# Mutations at a nanobody's interface with a plasmid maintenance killer protein

The target was a bacterial plasmid maintenance system killer protein. Its binding site comprised a strand near the N terminus, a short loop and the neighbouring helices.

Target sequence: MNTKKVVITNKAIKDIKSLPKHIIINLRTWIATVNKIGLVNTRKLKGYHDEPLQGNRKGQRSVRLNKAYRAIYKQYDNGDIELSYIEVIEVNKHKY

Starting nanobody sequence: QVQLVESGGGSVQAGGSLRLSCAASGQISSFNAVGWFRQAPGKEREGVAALNFIFGETYYADSVKGRFTVSLDNAKNTVYLQMNSLKPEDTALYYCAAQGGRSNYRFSPSTANYWGQGTQVTVSA

The two are predicted to dock like this:
């Protein structure tokens, strides 16, 4: 099912405004691709690393913007996408 | 509530220039996008030029690219549309519009939250 629209939450808007320009460009490119060919076809493209999240974020998905950043989103039953926030991909996820 | 007030419309001959202004009662840079739409008689309202504050980008319709310039004066809280090399097909009612809050990626007539009342631009051959 192709995506009907992409909605950006207030949290995501704040996150985007603090990103480096090249990451913003990558995010915009992903959104534009989703709008043009739909989410299902966009997931077939290599490089986005679109994967479901687990645990307490089950039901959300991530798409990689580069080695350092990913976008977190939901897909609704009507085909709409909600971009929830942008996060830094942690280099070391173990806490001591 | 936010109010948008356009001014600067009028009649000019083809090849002429006009500058439209859009004064806002609220801080313009706090919106997600602000810009200009136009509607000619019998046609759909279309995007002309916009500032996108989410992505830090400027948009122009292909039909106006190179001739029109959108800009923001933060001190005056005003958005401008400089229109050069005007053509009769630029004749339309021009609207200032803004999008705030939770946002659709696209800034369009259906996603804009705030609208001015419009200012007429008429370009004679």
């Amino acid at each position: 099912m192709n995506t009907k629209k992409v909605v950006i939450t207030n949290k995501a808007i704040k996150d985007i405004k603090s990103l480096p320009k090249h990451i913003i460009i990558n995010l915009r490119t992903w959104i534009a691709t989703v709008n043009k060919i739909g989410l299902v076809n966009t997931r077939k493209l290599k490089g986005y690393h679109d994967e479901p999240l687990q645990g307490n974020r089950k039901g959300q998905r991530s798409v990689r913007l580069n080695k350092a950043y990913r976008a977190i989103y939901k897909q609704y039953d009507n085909g709409d996408i909600e971009l929830s926030y942008i996060e830094v991909i942690e280099v070391n996820k173990h806490k001591y | 509530q936010v109010q948008l007030v356009e001014s600067g419309g009028g009649s000019v001959q083809a090849g002429g220039s006009l500058r439209l202004s859009c004064a806002a009662s609220g801080q313009i840079s706090s919106f997600n996008a602000v810009g200009w739409f136009r509607q000619a008689p019998g046609k759909e309202r279309e995007g002309v030029a916009a500032l996108n504050f989410i992505f830090g980008e400027t948009y122009y319709a292909d039909s106006v690219k190179g001739r029109f310039t959108v800009s923001l004066d933060n001190a005056k809280n005003t958005v401008y549309l400089q229109m050069n090399s005007l053509k009769p097909e630029d004749t339309a009612l021009y609207y200032c519009a803004a999008q705030g809050g939770r946002s659709n990626y696209r800034f369009s007539p259906s996603t804009a939250n705030y609208w001015g009342q419009g200012t007429q631009v008429t370009v004679s051959a």

All structures and changes in binding were computed, and none was measured experimentally. Residues are numbered sequentially along each chain, without an antibody numbering scheme.

In the starting model, the binder's CDR3 loop made backbone hydrogen bonds with the target strand, K5 to I8. Its CDR2 loop lay against a largely hydrophobic helical surface that included target I13, I16, I24, L27, R28 and I31. Each candidate was built from the best design so far and compared with it.

## The target strand and the rim of the site

N104A shortened a CDR3 asparagine that rested against target K5. Where this mutation was made, the binder's predicted affinity climbed, and it was carried forward. A104 only grazed target K5, V6 and V7. The contacts did not explain the gain, although alanine may have avoided the cost of partly burying a polar amide.

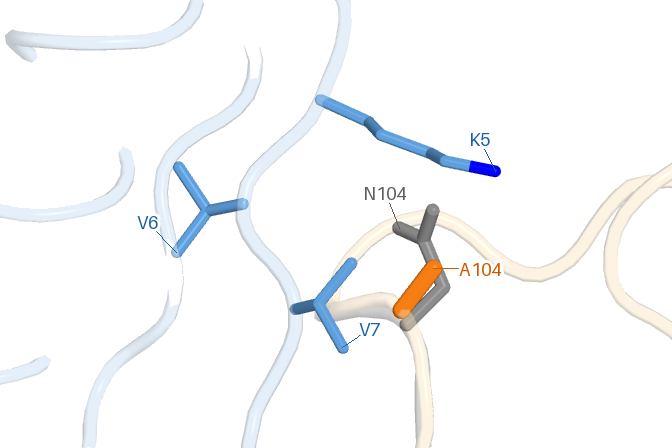
N104A is shown beside target K5, V6 and V7, with the old side chain in gray, the new one in orange and target residues in blue. Here and below, any dashes link polar atoms that lie close in one sampled model; a bond that most other predictions lack is treated as absent in the text.

S103A removed the hydroxyl from a CDR3 serine whose backbone was hydrogen-bonded to that of target I8. The variant was predicted to be affinity-lowering, and serine was kept. The backbone bond survived, so the loss may have reflected alanine's weaker preference for an extended, strand-like conformation.

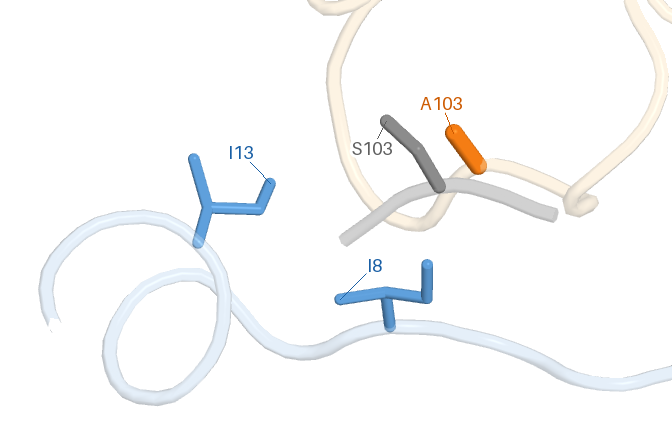
S103A is shown with target I8 and I13.

G56D placed an aspartate in CDR2, where glycine had made no persistent contact with the target. Predicted binding improved after this mutation, which joined the best design so far. D56 also lacked a stable partner. It may have restrained the loop, or its negative charge may have suited the basic residues on the target helices.

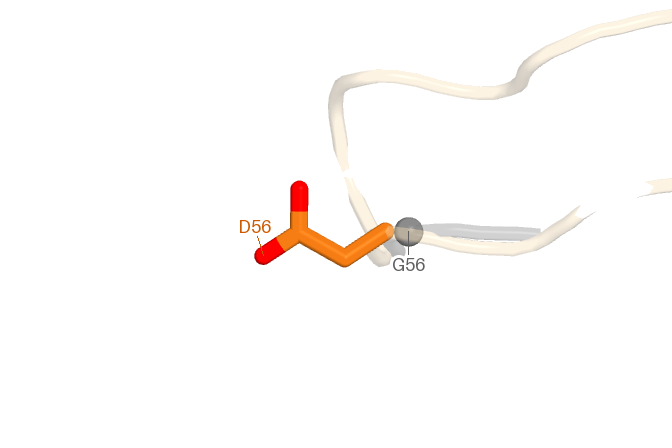
G56D is shown with no target residue near enough to be drawn.

T111D replaced a CDR3 threonine that lightly brushed target K5. Modelled binding under T111D was improved, and the mutation was retained. D111 formed a salt bridge with K5, while binder Y105 lost contact with target R28 and gained it with target N35. Pairing a carboxylate with the lysine's positive charge was the likeliest source of the gain.

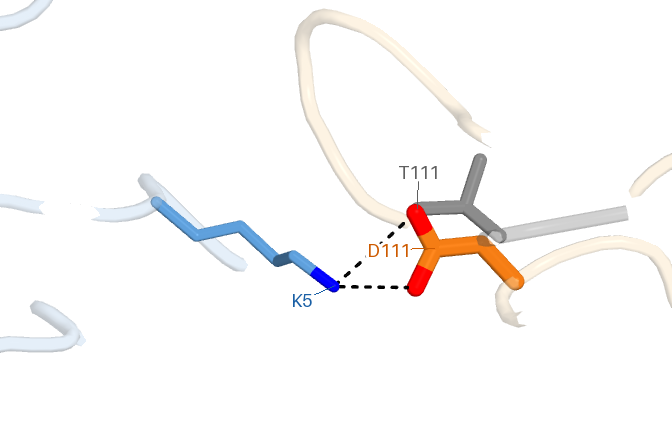
T111D is shown with target K5.

## The hydrophobic surface between strand and helices

I54V trimmed one carbon from a CDR2 isoleucine that lay against target I13 and I16. With this mutation, predicted affinity slipped, and isoleucine stayed. V54 still reached both residues, but binder Y105 lost a contact with target A32. The smaller side chain probably covered the nonpolar patch less completely.

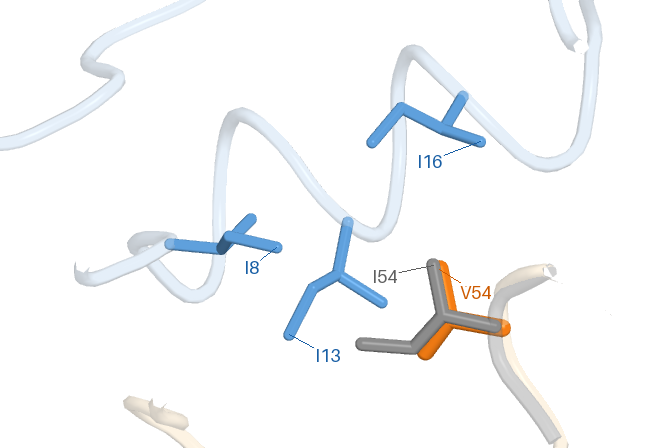
I54V is shown with target I8, I13 and I16.

N32M introduced methionine at a CDR1 position in marginal contact with target I13. The variant was computed to be strongly affinity-lowering and was discarded. M32 reached target I8, but binder F55 lost target I16, and binder Y105 lost target A32 and N35. The longer side chain may have wedged into the interface and displaced its neighbours.

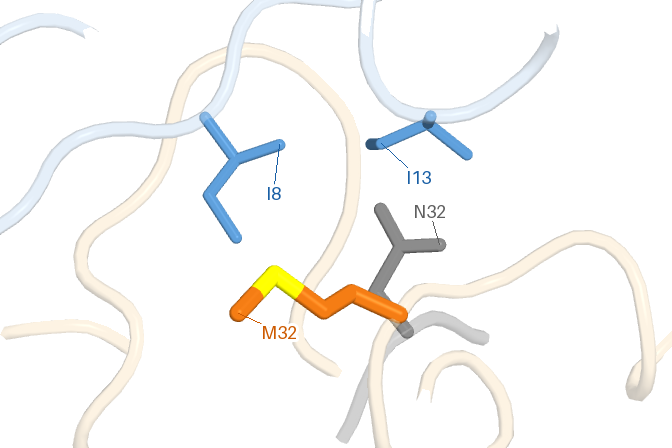
N32M is shown with target I8 and I13.

The next candidate combined E57K, R102L and Y105Q. Binder E57 had formed a salt bridge with target R28. Binder R102 had touched target V7, made a backbone hydrogen bond with N10 and paired with E82. Binder Y105 had bonded to the backbone of target V6 and rested against I31, A32 and N35.

Predicted binding after these mutations was sharply reduced, and none was kept. The binder could not be placed reliably, so its new contacts were unknown. A lysine facing an arginine, a lost charge pair and a missing aromatic ring were all plausible causes, but they could not be separated.

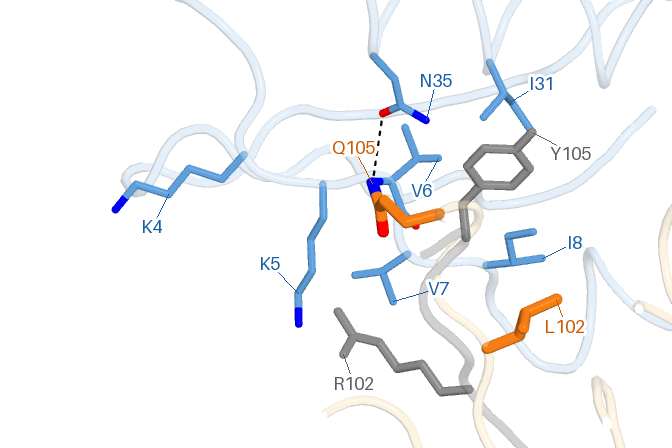
Y105Q and R102L are shown with target K4 to I8, I31 and N35.

S103I put a branched hydrophobic side chain on the binder residue that paired with the backbone of target I8. Predicted binding under S103I was preserved, and the best design so far kept its serine. I103 maintained the hydrogen bond and added packing against I8, while binder R102 gained contact with target T9. Isoleucine probably suited the extended backbone better than alanine had, although the added contacts brought no clear benefit.

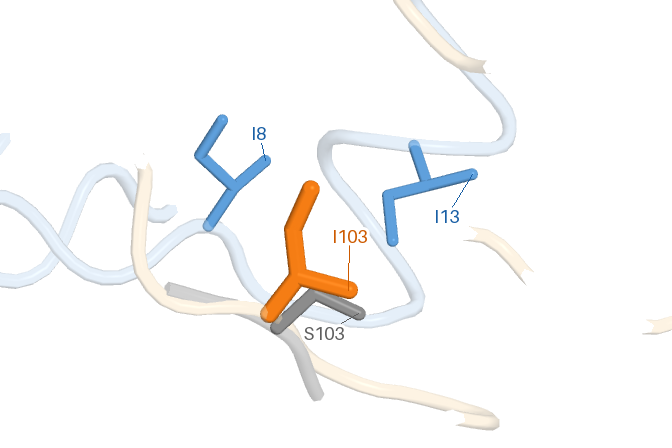
S103I is shown with target I8 and I13.

F55L replaced the CDR2 phenylalanine that spanned target I8, I16, I24, L27, R28 and I31. With leucine there, modelled affinity fell, and the candidate was set aside. L55 no longer reached I16 or I24, although it and binder D56 gained backbone hydrogen bonds to target R28. In this background, those bonds apparently did not make up for the reduced hydrophobic coverage.

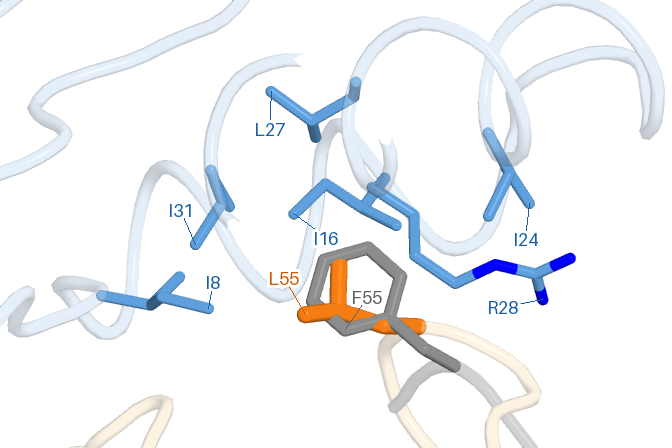
F55L is shown with target I8, I16, I24, L27, R28 and I31.

## The CDR3 flank and the central side chains

S110D added a carboxylate beside binder D111, replacing a serine that skimmed target K5. The variant was predicted to be affinity-preserving and was not adopted. D110 made no lasting contact with the target, possibly because K5 already had an acidic partner.

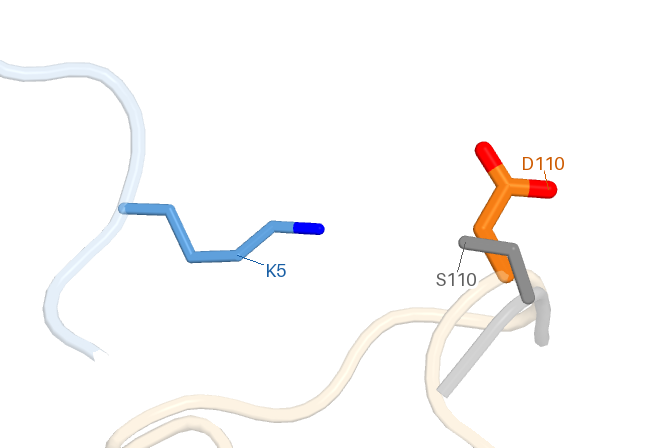
S110D is shown with target K5.

F55L, S103I and N113D were then made together. Binder F55 had covered target I8 and the helical surface, S103 had paired with the backbone of target I8, and N113 had no regular target contact. Computed binding improved after this combination, which became the best design so far.

Binder L55 sat against target I8, L27, R28 and I31, and the backbone hydrogen bonds from binder L55 and D56 to R28 appeared again. Binder I103 kept its backbone bond and now touched target I13 as well as I8. Binder N32 also settled against I13, binder R102 reached target T9, and D113 found no partner.

Because F55L alone had been unfavourable and S103I neutral, the two may have fitted better together. Alternatively, N113D may have acted through charge or loop shape. It was not tested alone, so the gain could not be assigned to any one mutation.

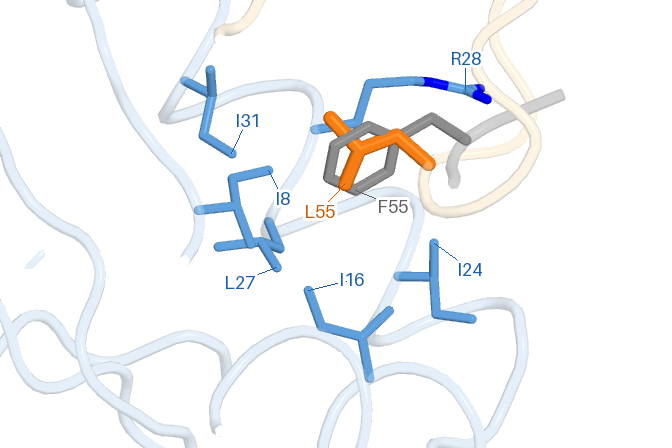
F55L is shown with target I8, I16, I24, L27, R28 and I31.

I54T introduced a hydroxyl where the binder's isoleucine met target I13 and I16. Where it was made, predicted affinity dropped steeply, and I54 was retained. T54 touched the same residues, and binder D56 gained a salt bridge with target K21. Together with I54V, this suggested that losing bulk here was costly and that burying a polar group added to the cost.

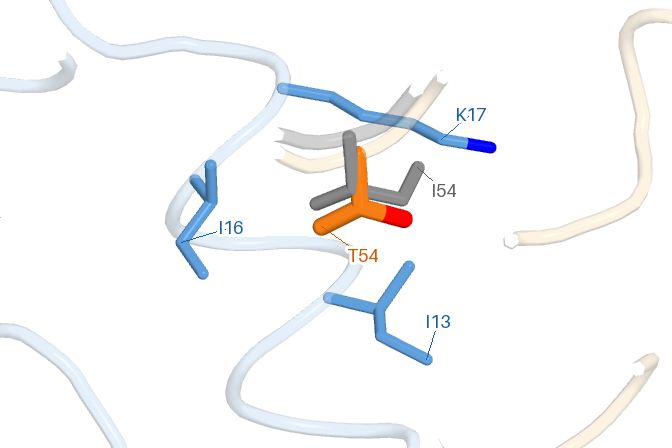
I54T is shown with target I13, I16 and K17.

I103V shortened the CDR3 side chain that contacted target I8 and I13. The variant was modelled as affinity-preserving, and isoleucine remained. V103 kept the backbone bond to I8 and the contact with I13, but gave up packing against I8. Both residues are beta-branched and favour strands, which may explain why either served.

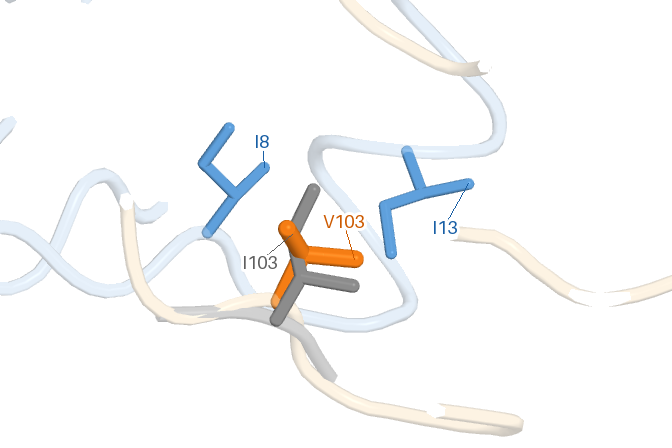
I103V is shown with target I8 and I13.

S108I replaced a CDR3 serine that had no sustained contact with the target. Predicted binding after S108I was greatly reduced, and the mutation was dropped. Binder I108 did not engage the target either, and binder N32 lost its packing against target I13. These contacts hardly accounted for so large an effect; the serine may have supported the shape of CDR3.

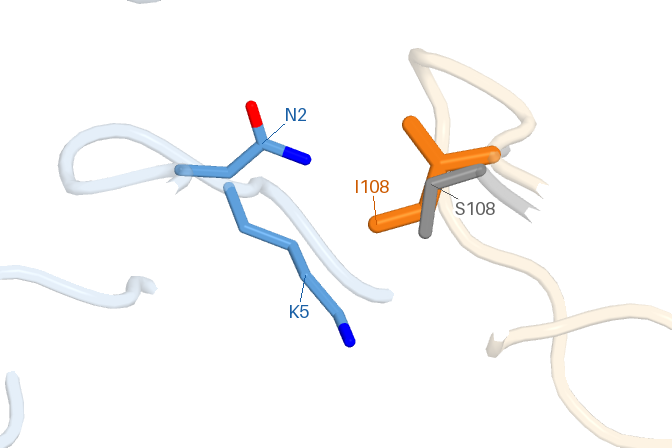
S108I is shown with target N2 and K5.

## The strand-pairing segment and neighbouring CDR2 positions

L55M, I103F and Y105I were combined in one candidate. Binder L55 had contacted target I8, L27, R28 and I31, binder I103 had contacted target I8 and I13, and binder Y105 had contacted target V6, I31, A32 and N35. Modelled binding under these mutations was severely impaired, and they were not carried forward. No dependable binding arrangement emerged. All the replacements were hydrophobic, which suggested that side-chain shape also mattered, although no single mutation could be blamed.

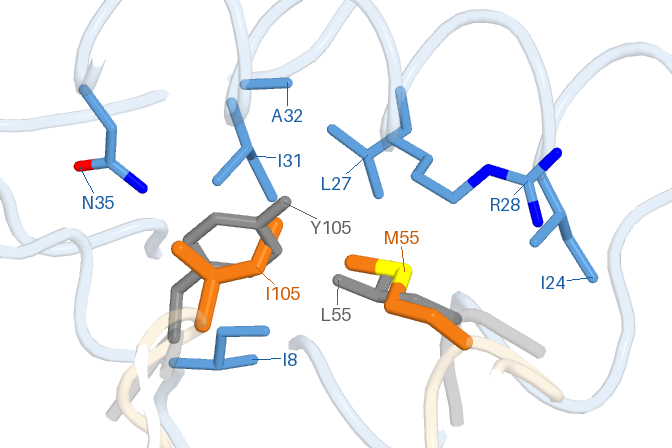
L55M and Y105I are shown with target I8, I24, L27, R28, I31, A32 and N35.

R102F, A104P and Y105W altered the segment running along the target strand. Binder R102 had engaged target V7, T9 and N10, binder A104 by now lay against target K5, and binder Y105 linked target V6 to the helix around I31. With these mutations, predicted affinity fell sharply, and the candidate was rejected. Its position on the target was uncertain. Proline may have distorted the paired backbone, or the new aromatic rings may have fitted poorly.

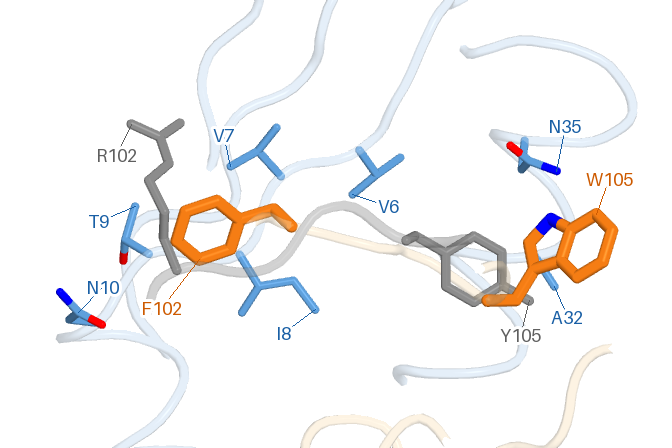
R102F and Y105W are shown laid onto the earlier design's pose, with target V6 to N10, A32 and N35.

G101N added a side chain to a CDR3 glycine that made only glancing contact with target N10 and I13. The variant was predicted to be affinity-lowering, so glycine stayed. N101 touched those residues just as lightly, while binder N32 lost its packing against I13 and binder D56 gained a salt bridge with target K21. The loop may have needed glycine's small size or backbone freedom.

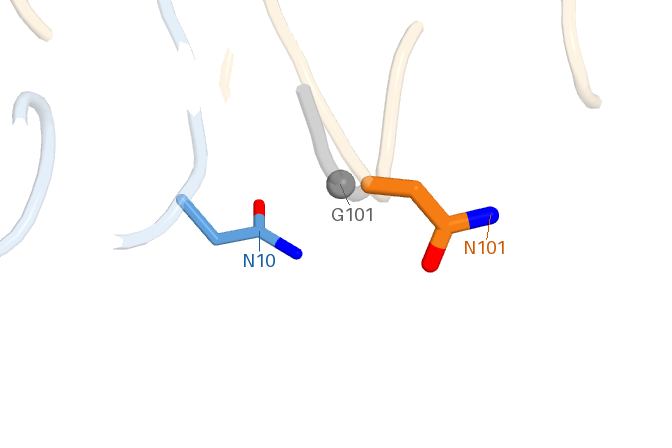
G101N is shown with target N10.

T58A shortened a CDR2 threonine with no consistent target contact. Computed binding after T58A was essentially unchanged, and the mutation was not taken up. A58 likewise stayed clear of the target, which probably explained the tolerance. The salt bridge between binder D56 and target K21 appeared again without evident benefit.

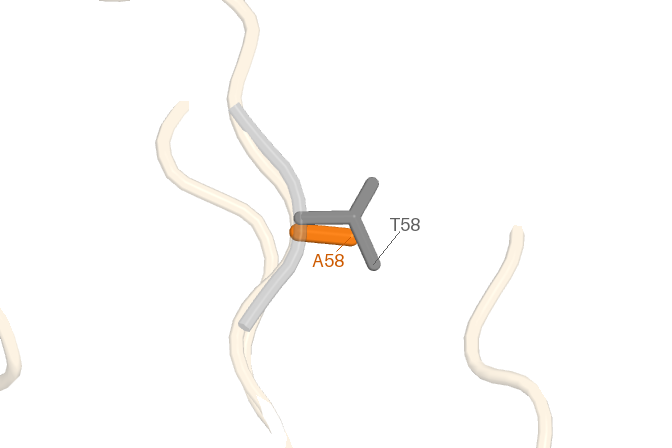
T58A is shown with no target residue near enough to be drawn.

E57Q neutralised the CDR2 glutamate that lay against target R28. Predicted binding under E57Q was impaired, and glutamate was kept. Q57 only brushed R28, while binder D56 again paired with target K21. Although E57 no longer formed its original salt bridge in the best design so far, its charge probably still attracted the arginine.

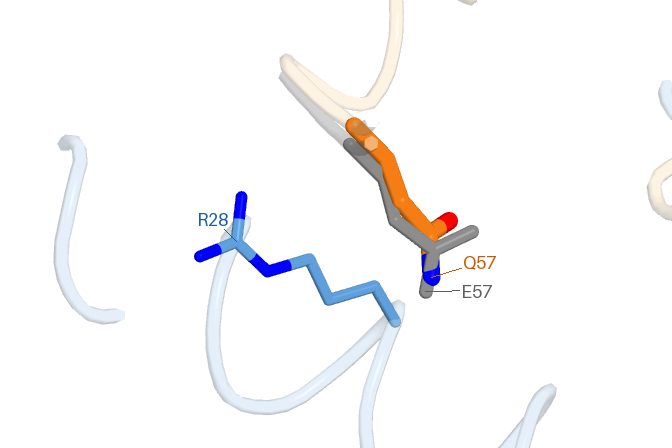
E57Q is shown with target R28.

## The complete interface

The best design overall carried F55L, G56D, S103I, N104A, T111D and N113D. Its predicted binding was far better than that of the starting nanobody, and its interface was modelled with confidence.

Final nanobody sequence: QVQLVESGGGSVQAGGSLRLSCAASGQISSFNAVGWFRQAPGKEREGVAALNFILDETYYADSVKGRFTVSLDNAKNTVYLQMNSLKPEDTALYYCAAQGGRIAYRFSPSDADYWGQGTQVTVSA

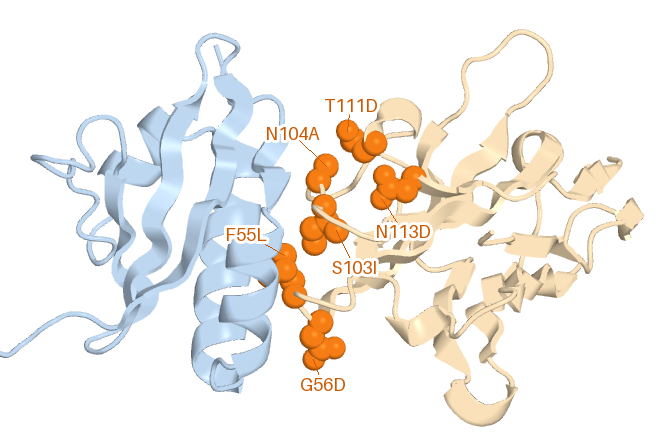
The final complex is shown with the target in pale blue, the binder in pale orange and the side chains that differ from the start as orange spheres.

Along the strand, the predictions favoured a CDR3 whose backbone paired with target I8 and V6 through binder positions 103 and 105. Position 103 accepted serine, isoleucine or valine better than alanine, whereas alanine was preferred to asparagine at 104. Binder R102 covered target V7, T9 and N10, and binder Y105 reached target I31, A32 and N35. Both were replaced only in combinations, all unfavourable, so their individual importance remained unresolved.

On the helices, the predictions favoured isoleucine at binder position 54, against target I13 and I16, and a large hydrophobic residue at 55. Leucine was favoured there only in the company of S103I and N113D. Acidic residues suited the rim, with binder D111 facing target K5 and binder D56 and E57 near target R28, although another acid at binder position 110 added nothing.

The predictions argued against a smaller or polar residue at binder position 54, loss of the charge at 57, and the bulkier replacements tried at N32, G101 and S108. Those three binder residues made little or no contact with the target, yet changing any of them lowered predicted binding.